# Varying a nanobody against a HEPN domain protein

The target is a HEPN domain protein from Candidatus Parvarchaeota.

Target sequence: MERNEAADALEDARRWFDVSILAGEHGDYNIGLYSLEMSVEIALKGVLTKFGIAYPKVHDIIPLIVKLFDEKNGKLPNEFVENENLIIDTFRELLKRRGPAGYTFNSNIKIADLKGDFNTYSKAAEKIIKLCLKAIEN

Starting nanobody, numbered sequentially along the chain rather than by an antibody scheme: EVQLVESGGGLVQPGGSLRLSCTASGMDISRQFVGWYRQAPGNQRELAATISRYGITYYADSVKGRFTISRDKNTVYLQMNSLKPEDTAVYYCHLLIIEGLLPRERYWGQGTQVTVSS

Structure prediction before any mutation:
């Protein structure tokens, strides 16, 4: 597995994170949350690539993240391993909020009501991206 | 201390063009978010355009297709084409400082007047 592929993935994750910041500054918290999910997903795929774990073209890679922790624990940085629950729980919550499931035609959910979630998960996502960056440097 | 200096405002006829410039002193902004907000009399300040540190752009619907934001080193430009009387406003350069991946600080320029009138 090429080292540049994992680094390229993390660079793409940073670009998605920038999109989330732009969307948040404009008050487009639905786009912001979608972009945060994409950022974390791509960063985690970068770590999977670094450690030789293949993944299908799907968004929900939680089983492969569990496999990463089960099989590569000794090769991962301690800080990454210590945050296993944060990583999995945050990614699960972001997956729930990325698609139309949060915005049904009959829903009274307004974009402004998503501000709290956006602020919470942008902080969690930043921590996860930083952990992923350290994991691919080992 | 960071200072933002806008230039390029003025009076122009409908359909005309202006190019705004924003230059920073006291900091290298080539890897920060920089944008343009505008405020017409009696209105709230609103985003017109922003460019990220990676060159990703974001535009208000009201200016999309007519305005183009770009960056050259430590100067950010707003090319405004097909100007309408509704574009009359004070245009403010806005700097969003990113620390890590998240916004930390915001700076505003003093503003430059754009007037679109017959």
């Amino acid at each position: 597995m090429e080292r540049n592929e994992a680094a390229d993935a993390l660079e793409d994750a940073r670009r998605w994170f920038d999109v989330s910041i732009l969307a948040g500054e404009h008050g487009d918290y639905n786009i912001g949350l979608y972009s945060l999910e994409m950022s974390v997903e791509i960063a985690l795929k970068g770590v999977l690539t670094k450690f030789g774990i293949a993944y299908p073209k799907v968004h929900d890679i939680i089983p492969l993240i569990v496999k990463l922790f089960d099989e590569k624990n000794g090769k991962l940085p301690n800080e990454f391993v210590e945050n296993e629950n944060l990583i999995i729980d945050t990614f699960r919550e972001l997956l729930k909020r990325r698609g139309p499931a949060g915005y049904t035609f009959n829903s009274n959910i307004k974009i402004a009501d998503l501000k709290g979630d956006f602020n919470t998960y942008s902080k969690a996502a930043e921590k996860i991206i930083k952990l992923c960056l350290k994991a691919i440097e080992n | 201390e960071v200072q933002l200096v806008e230039s390029g405002g003025g009076l122009v006829q409908p359909g005309g063009s202006l190019r705004l410039s924003c230059t920073a002193s006291g900091m290298d902004i080539s890897r920060q978010f920089v944008g343009w907000y505008r405020q017409a009399p009696g209105n709230q300040r609103e985003l017109a355009a922003t460019i990220s540190r990676y060159g990703i752009t974001y535009y208000a619907d009201s200016v999309k297709g007519r305005f183009t934001i770009s960056r050259d080193k430590n100067t950010v430009y707003l090319q405004m084409n097909s100007l309408k009387p509704e574009d009359t406003a004070v245009y403010y350069c806005h700097l969003l400082i990113i620390e890590g991946l998240l916004p930390r600080e915001r700076y505003w320029g003093q503003g430059t007047q754009v007037t679109v009138s017959s």

All structures here are predicted, and every binding outcome is computed from them rather than measured.

## T50I

Briefly, what does T50I in the nanobody's CDR2 do to predicted binding?

It has essentially no effect, so the starting design stays. Threonine packs against target L22, and the larger, nonpolar isoleucine reaches target E25 as well. Binder Y37 gains a hydrogen bond to E25, while binder I56 loses contact with target R15. The gains and the loss may roughly cancel.

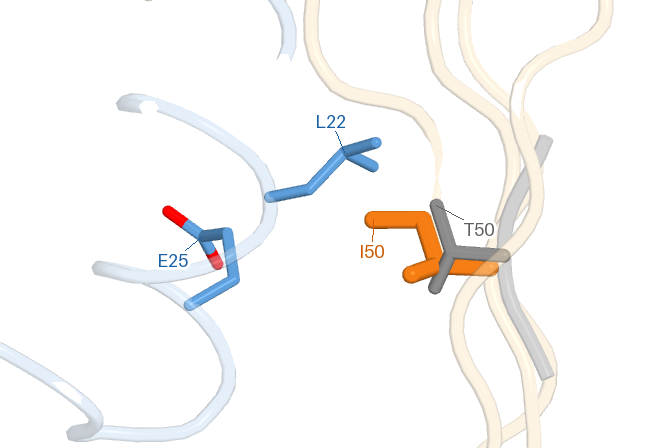
T50I beside target L22 and E25, with the old side chain in gray, the new one in orange and target residues in blue. Dashes in these pictures mark polar contacts in a single prediction; a bond that most other predictions lack is treated as absent in the text.

## Y58P

In the model, is Y58P in CDR2 affinity-enhancing, affinity-reducing or affinity-neutral?

It is predicted to be strongly affinity-reducing and is dropped. Tyrosine lies against target L22, A23 and H26 and hydrogen-bonds to target D28, whereas proline touches only L22. Binder I56 also loses target R15 and V19, although binder Y54 gains a backbone hydrogen bond to target D18. Losing the broad aromatic surface probably matters, and proline may also strain the local backbone.

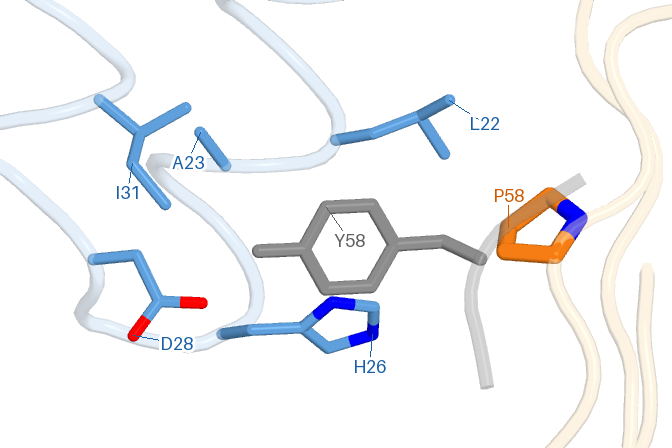
Y58P with target L22, A23, H26 and D28.

## R53Y, I56Y and L101F

How does the variant with R53Y and I56Y in CDR2 and L101F in CDR3 compare with the best design so far in predicted affinity?

It falls far short, and none of the changes is kept. Binder R53 forms a salt bridge with target D18, and I56 packs against target R15, V19 and L22. Binder L101 rests on target F17, E126 and I129, with a backbone hydrogen bond to E126. The variant removes a positive charge and introduces three rings. The model cannot place it reliably, so no single change can be blamed.

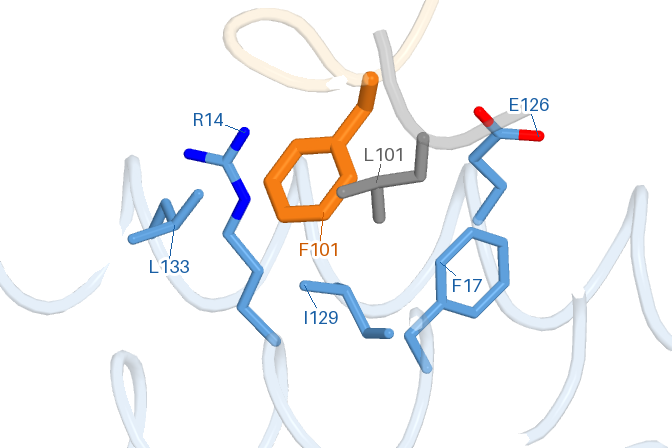
L101F with target F17, E126 and I129.

## Y58R

Does Y58R favor or disfavor binding in the prediction?

It strongly disfavors predicted binding and is discarded. Arginine might seem a good partner for target D28, but no dependable complex emerges. Like proline, it removes the ring that covers target L22 and H26, which suggests that this patch prefers an aromatic face to a flexible, charged chain.

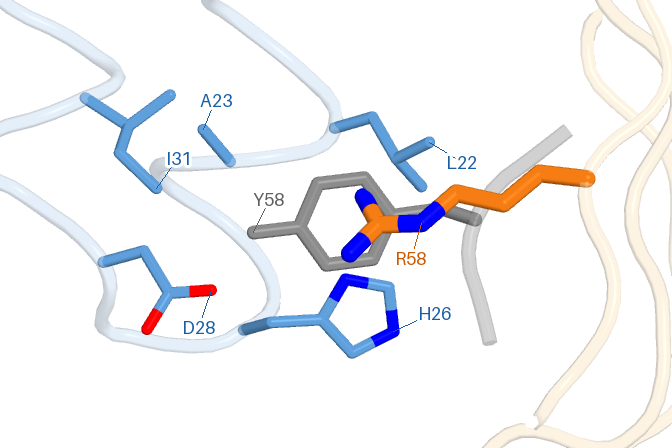
Y58R with target L22, A23, H26 and D28.

## T50M

Does T50M give the binder better predicted affinity than the best design so far?

Yes, predicted affinity is better, and T50M is carried forward. Methionine keeps threonine's contact with target L22 and adds target E25, to which binder Y37 now hydrogen-bonds. Binder Y58 gains a hydrogen bond to target H26 and loses contact with target A23.

Isoleucine also reached E25 and brought in Y37, so those contacts alone do not explain the gain. Methionine's unbranched, flexible chain may simply fit the space better.

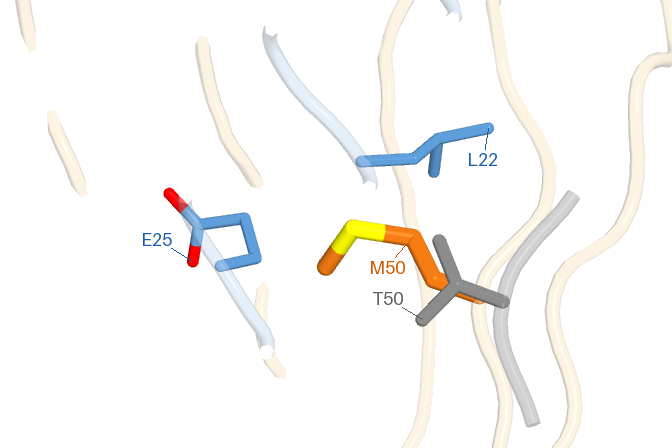
T50M with target L22 and E25.

## Y58F and L102H

In brief, how do Y58F and the CDR3 change L102H together affect predicted binding?

They improve it, and both join T50M. Phenylalanine gives up tyrosine's hydrogen bond to target H26 but still packs against H26 and L22, so the ring appears more important than the hydroxyl. Binder L102 lay against target F17, S122, K123 and E126, while histidine only grazes K123.

Other contacts shift too. Binder L101 leaves target F17 and E126, binder R53 gains packing on F17 and a salt bridge with E126, and binder S52 reaches target L22. This rearrangement may account for the gain, but neither change can be credited alone.

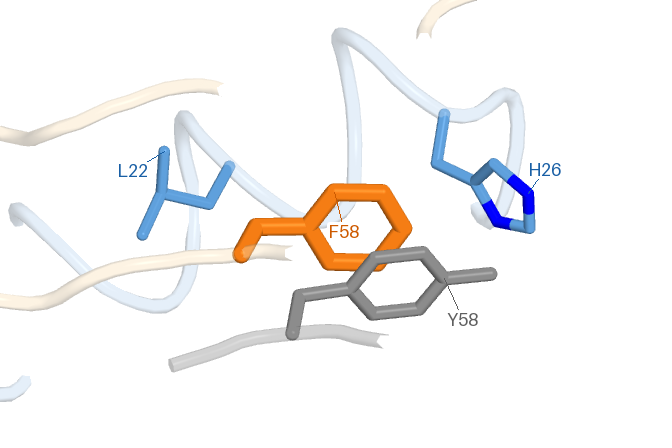
Y58F with target L22 and H26.

## L101F

Would you class L101F alone as enhancing, reducing or neutral for predicted affinity?

It sharply reduces predicted affinity and is not kept. In the best design so far, binder L101 packs against target K123, A124 and K127. With phenylalanine there, the model finds no convincing arrangement of the two proteins. The loop, with its present neighboring residues, may be unable to seat the larger ring.

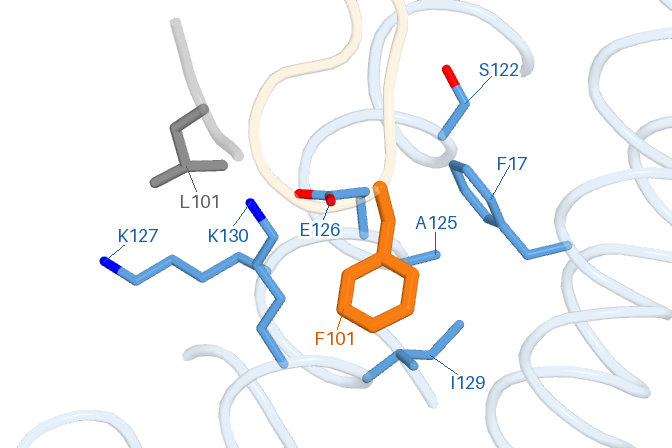
L101F overlaid on the earlier design's pose, with target F17, E126 and K127.

## S52T, R53K and L101F

How does the variant combining the CDR2 changes S52T and R53K with L101F compare with the best design so far in modelled affinity?

It ranks far lower in the model and is set aside. Binder S52 hydrogen-bonds to target D18 and packs against D18 and L22, while binder R53 lies on target F17 and forms salt bridges with D18 and E126. Threonine retains a hydroxyl and lysine a positive charge, yet the variant's placement is uncertain. L101F already has this effect alone, so little can be learned about the other two changes.

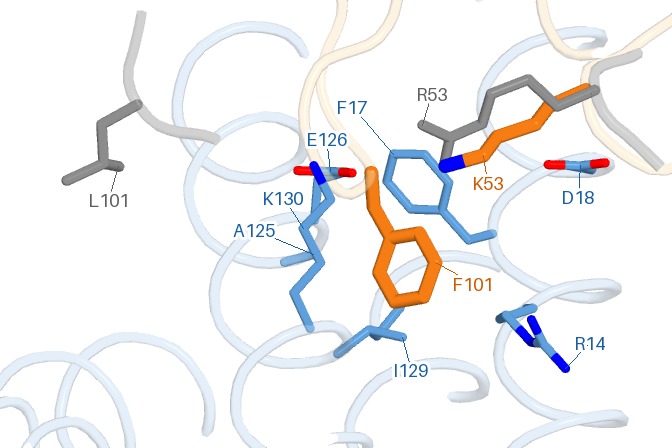
L101F and R53K overlaid on the earlier design's pose, with target F17, D18 and E126.

## R53K and L101F

Is the pair R53K and L101F predicted to favor or disfavor binding?

It heavily disfavors predicted binding, so the best design so far stands. Keeping serine at binder position 52 does not restore a credible complex. Lysine could in principle pair with target D18 or E126 as arginine does, but it does not by itself make up for L101F.

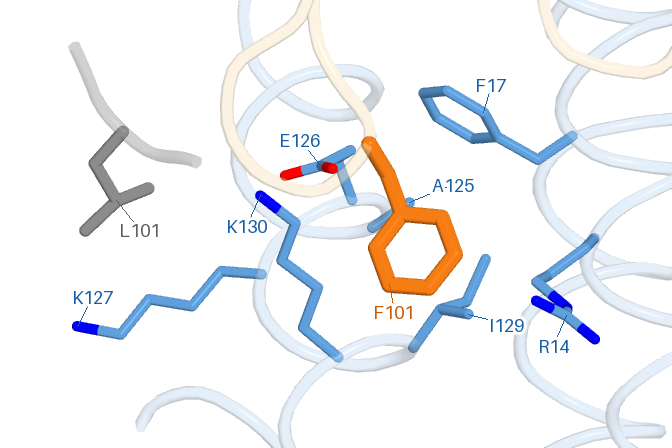
L101F overlaid on the earlier design's pose, with target F17, E126 and K127.

## I56V and L101F

Do I56V and L101F give better predicted affinity than the best design so far has?

No, predicted affinity is much poorer, and both are dropped. Binder I56 packs against target R15 and L22, and valine offers similar chemistry with one carbon fewer. There is no trustworthy structure to show its contacts, and with L101F present the effect of valine remains unknown.

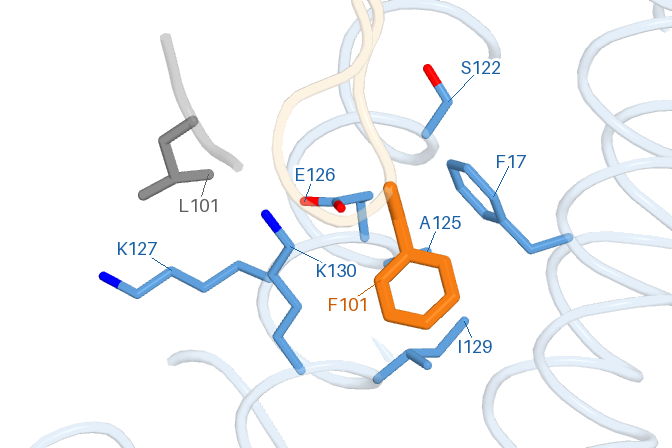
L101F overlaid on the earlier design's pose, with target F17, E126 and K127.

## Y54W and L96E

In short, what do Y54W in CDR2 and L96E in CDR3 do to predicted binding?

They impair it severely, and neither is retained. Binder Y54 packs against target R14 and D18, hydrogen-bonding to R14 and, through the backbone, to D18. Binder L96 packs against target E25. Tryptophan adds bulk and removes the hydroxyl, while glutamate would put a negative charge next to E25. Either could be responsible, and the modelled complex is too uncertain to tell.

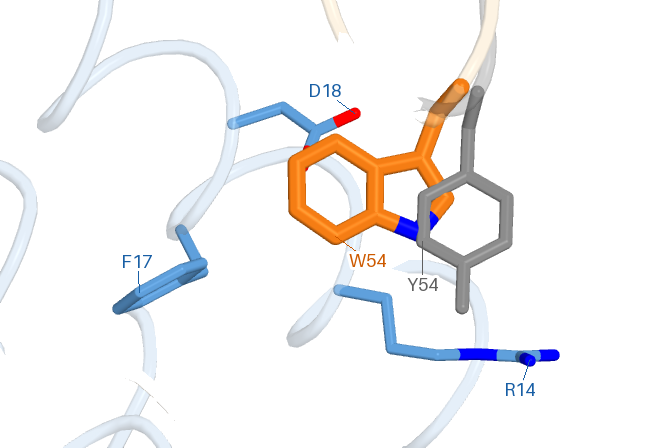
Y54W overlaid on the earlier design's pose, with target R14, F17 and D18.

## R53P and R104F

Taken together, are R53P and the CDR3 change R104F predicted to be affinity-enhancing, affinity-reducing or affinity-neutral?

They are strongly affinity-reducing in the model and are rejected. Binder R53 pairs with target D18 and E126, and binder R104 hydrogen-bonds to target N119 and S122. Neither replacement side chain can make such bonds, and no well-defined binding mode remains. Losing these polar links is a plausible cause, though the two changes cannot be separated.

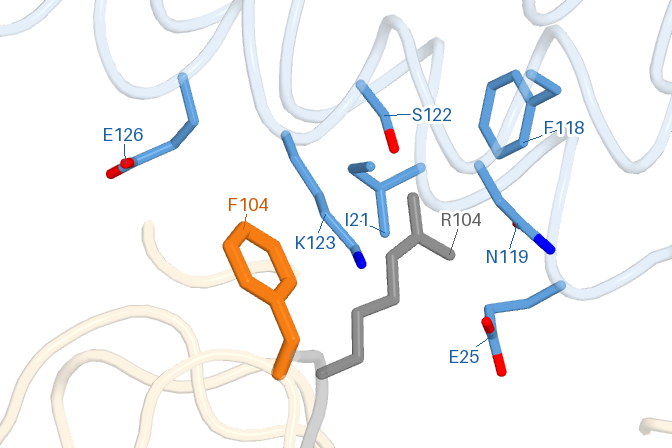
R104F overlaid on the earlier design's pose, with target N119, S122 and K123.

## S52T

How does the S52T variant compare with the best design so far in expected affinity?

It falls short in the prediction, so serine stays. Threonine preserves the hydrogen bond to target D18 and the packing against D18 and L22, and the differences lie elsewhere. Binder F33 trades target L22 for F17, binder Y37 loses a hydrogen bond to the backbone of target E25, and binder L47 loses target H26. The extra methyl group may nudge the nanobody enough to loosen these framework contacts.

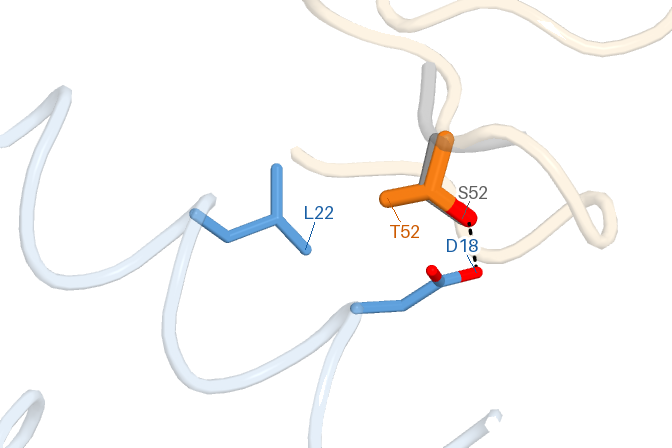
S52T with target D18 and L22.

## R53K, I98T and L101F

Does combining R53K and L101F with the CDR3 change I98T favor or disfavor modelled binding?

It favors binding in the model, and all three changes are carried forward. Binder I98 packed against target F17, I21 and E126, whereas the smaller, polar threonine hydrogen-bonds to E126. Lysine at binder position 53 keeps the salt bridge with E126, loses the F17 contact, and meets target D18 through a backbone hydrogen bond instead of a salt bridge. Binder F101 retains leucine's contacts with target K123, A124 and K127 and extends to target L86. Binder E99 adds a backbone hydrogen bond to E126, and binder R104 packs against K123.

R53K with L101F ranked far worse on the same parent, so I98T makes the difference in this combination. It may let CDR3 settle around E126 in a shape that accommodates the ring. Whether it would help alone is untested.

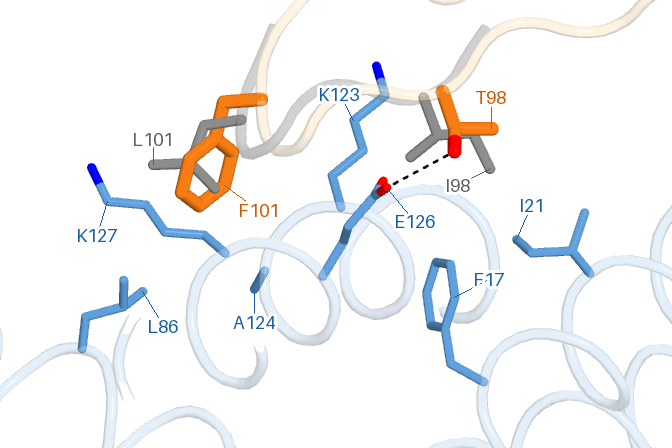
I98T and L101F with target F17, I21, L86, K123, E126 and K127.

## F33W, K53H and F101Y

Do F33W in CDR1, K53H and F101Y give the binder better predicted affinity than the best design so far?

No, predicted affinity is far poorer, and the changes are discarded. Binder F33 sits against target D18, I21 and L22, where tryptophan may be too large. Histidine is shorter than lysine and mostly uncharged, making it a weaker partner for target E126. Tyrosine adds a hydroxyl to the ring that reaches target L86. With no reliable structure, these remain possibilities only.

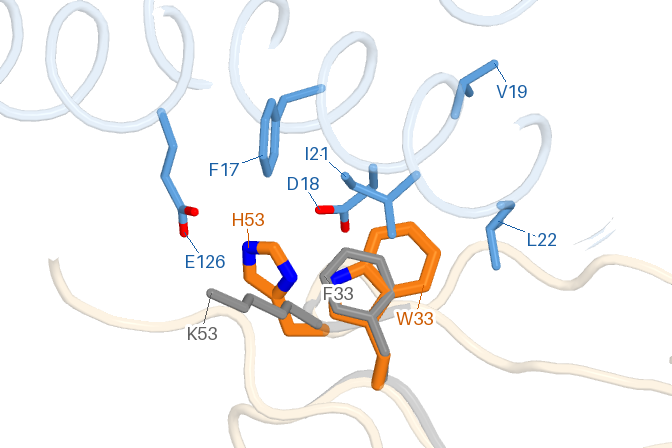
F33W and K53H overlaid on the earlier design's pose, with target D18, I21, L22 and E126.

## What this target wants from a binder

The best design overall carries T50M, R53K, Y58F, I98T, L101F and L102H. It is predicted to bind far better than the start, with a confidently modelled interface.

Final sequence: EVQLVESGGGLVQPGGSLRLSCTASGMDISRQFVGWYRQAPGNQRELAAMISKYGITFYADSVKGRFTISRDKNTVYLQMNSLKPEDTAVYYCHLLITEGFHPRERYWGQGTQVTVSS

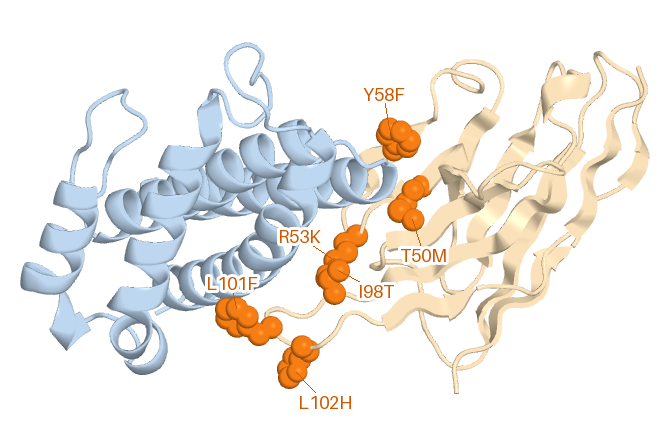
The whole final complex, with the target in pale blue, the binder in pale orange and the side chains that differ from the start as orange spheres.

The predictions favor hydrophobic cover for the helical surface around target L22, supplied by binder F33, M50, I56 and F58. Position 50 does best with methionine among the residues tried, and position 58 with an aromatic ring that also reaches target H26.

The target's acidic residues are met by polar partners. Target D18 hydrogen-bonds with binder S52, K53 and Y54, and target E25 pairs with binder Y37 and R106. Target E126 takes a salt bridge from binder K53 and hydrogen bonds from binder T98, E99 and G100. Nearby, binder E99 pairs with target K130, binder R104 hydrogen-bonds to target S122, and binder F101 packs between target L86, K123, A124 and K127.

The predictions argue against proline or arginine at binder position 58, threonine at 52, and phenylalanine at 101 while isoleucine remains at 98. Tryptophan at 33 or 54, glutamate at 96, phenylalanine at 104, tyrosine at 56 or 101 and loss of the positive charge at 53 are also suspect, though each appears only in combination with other changes.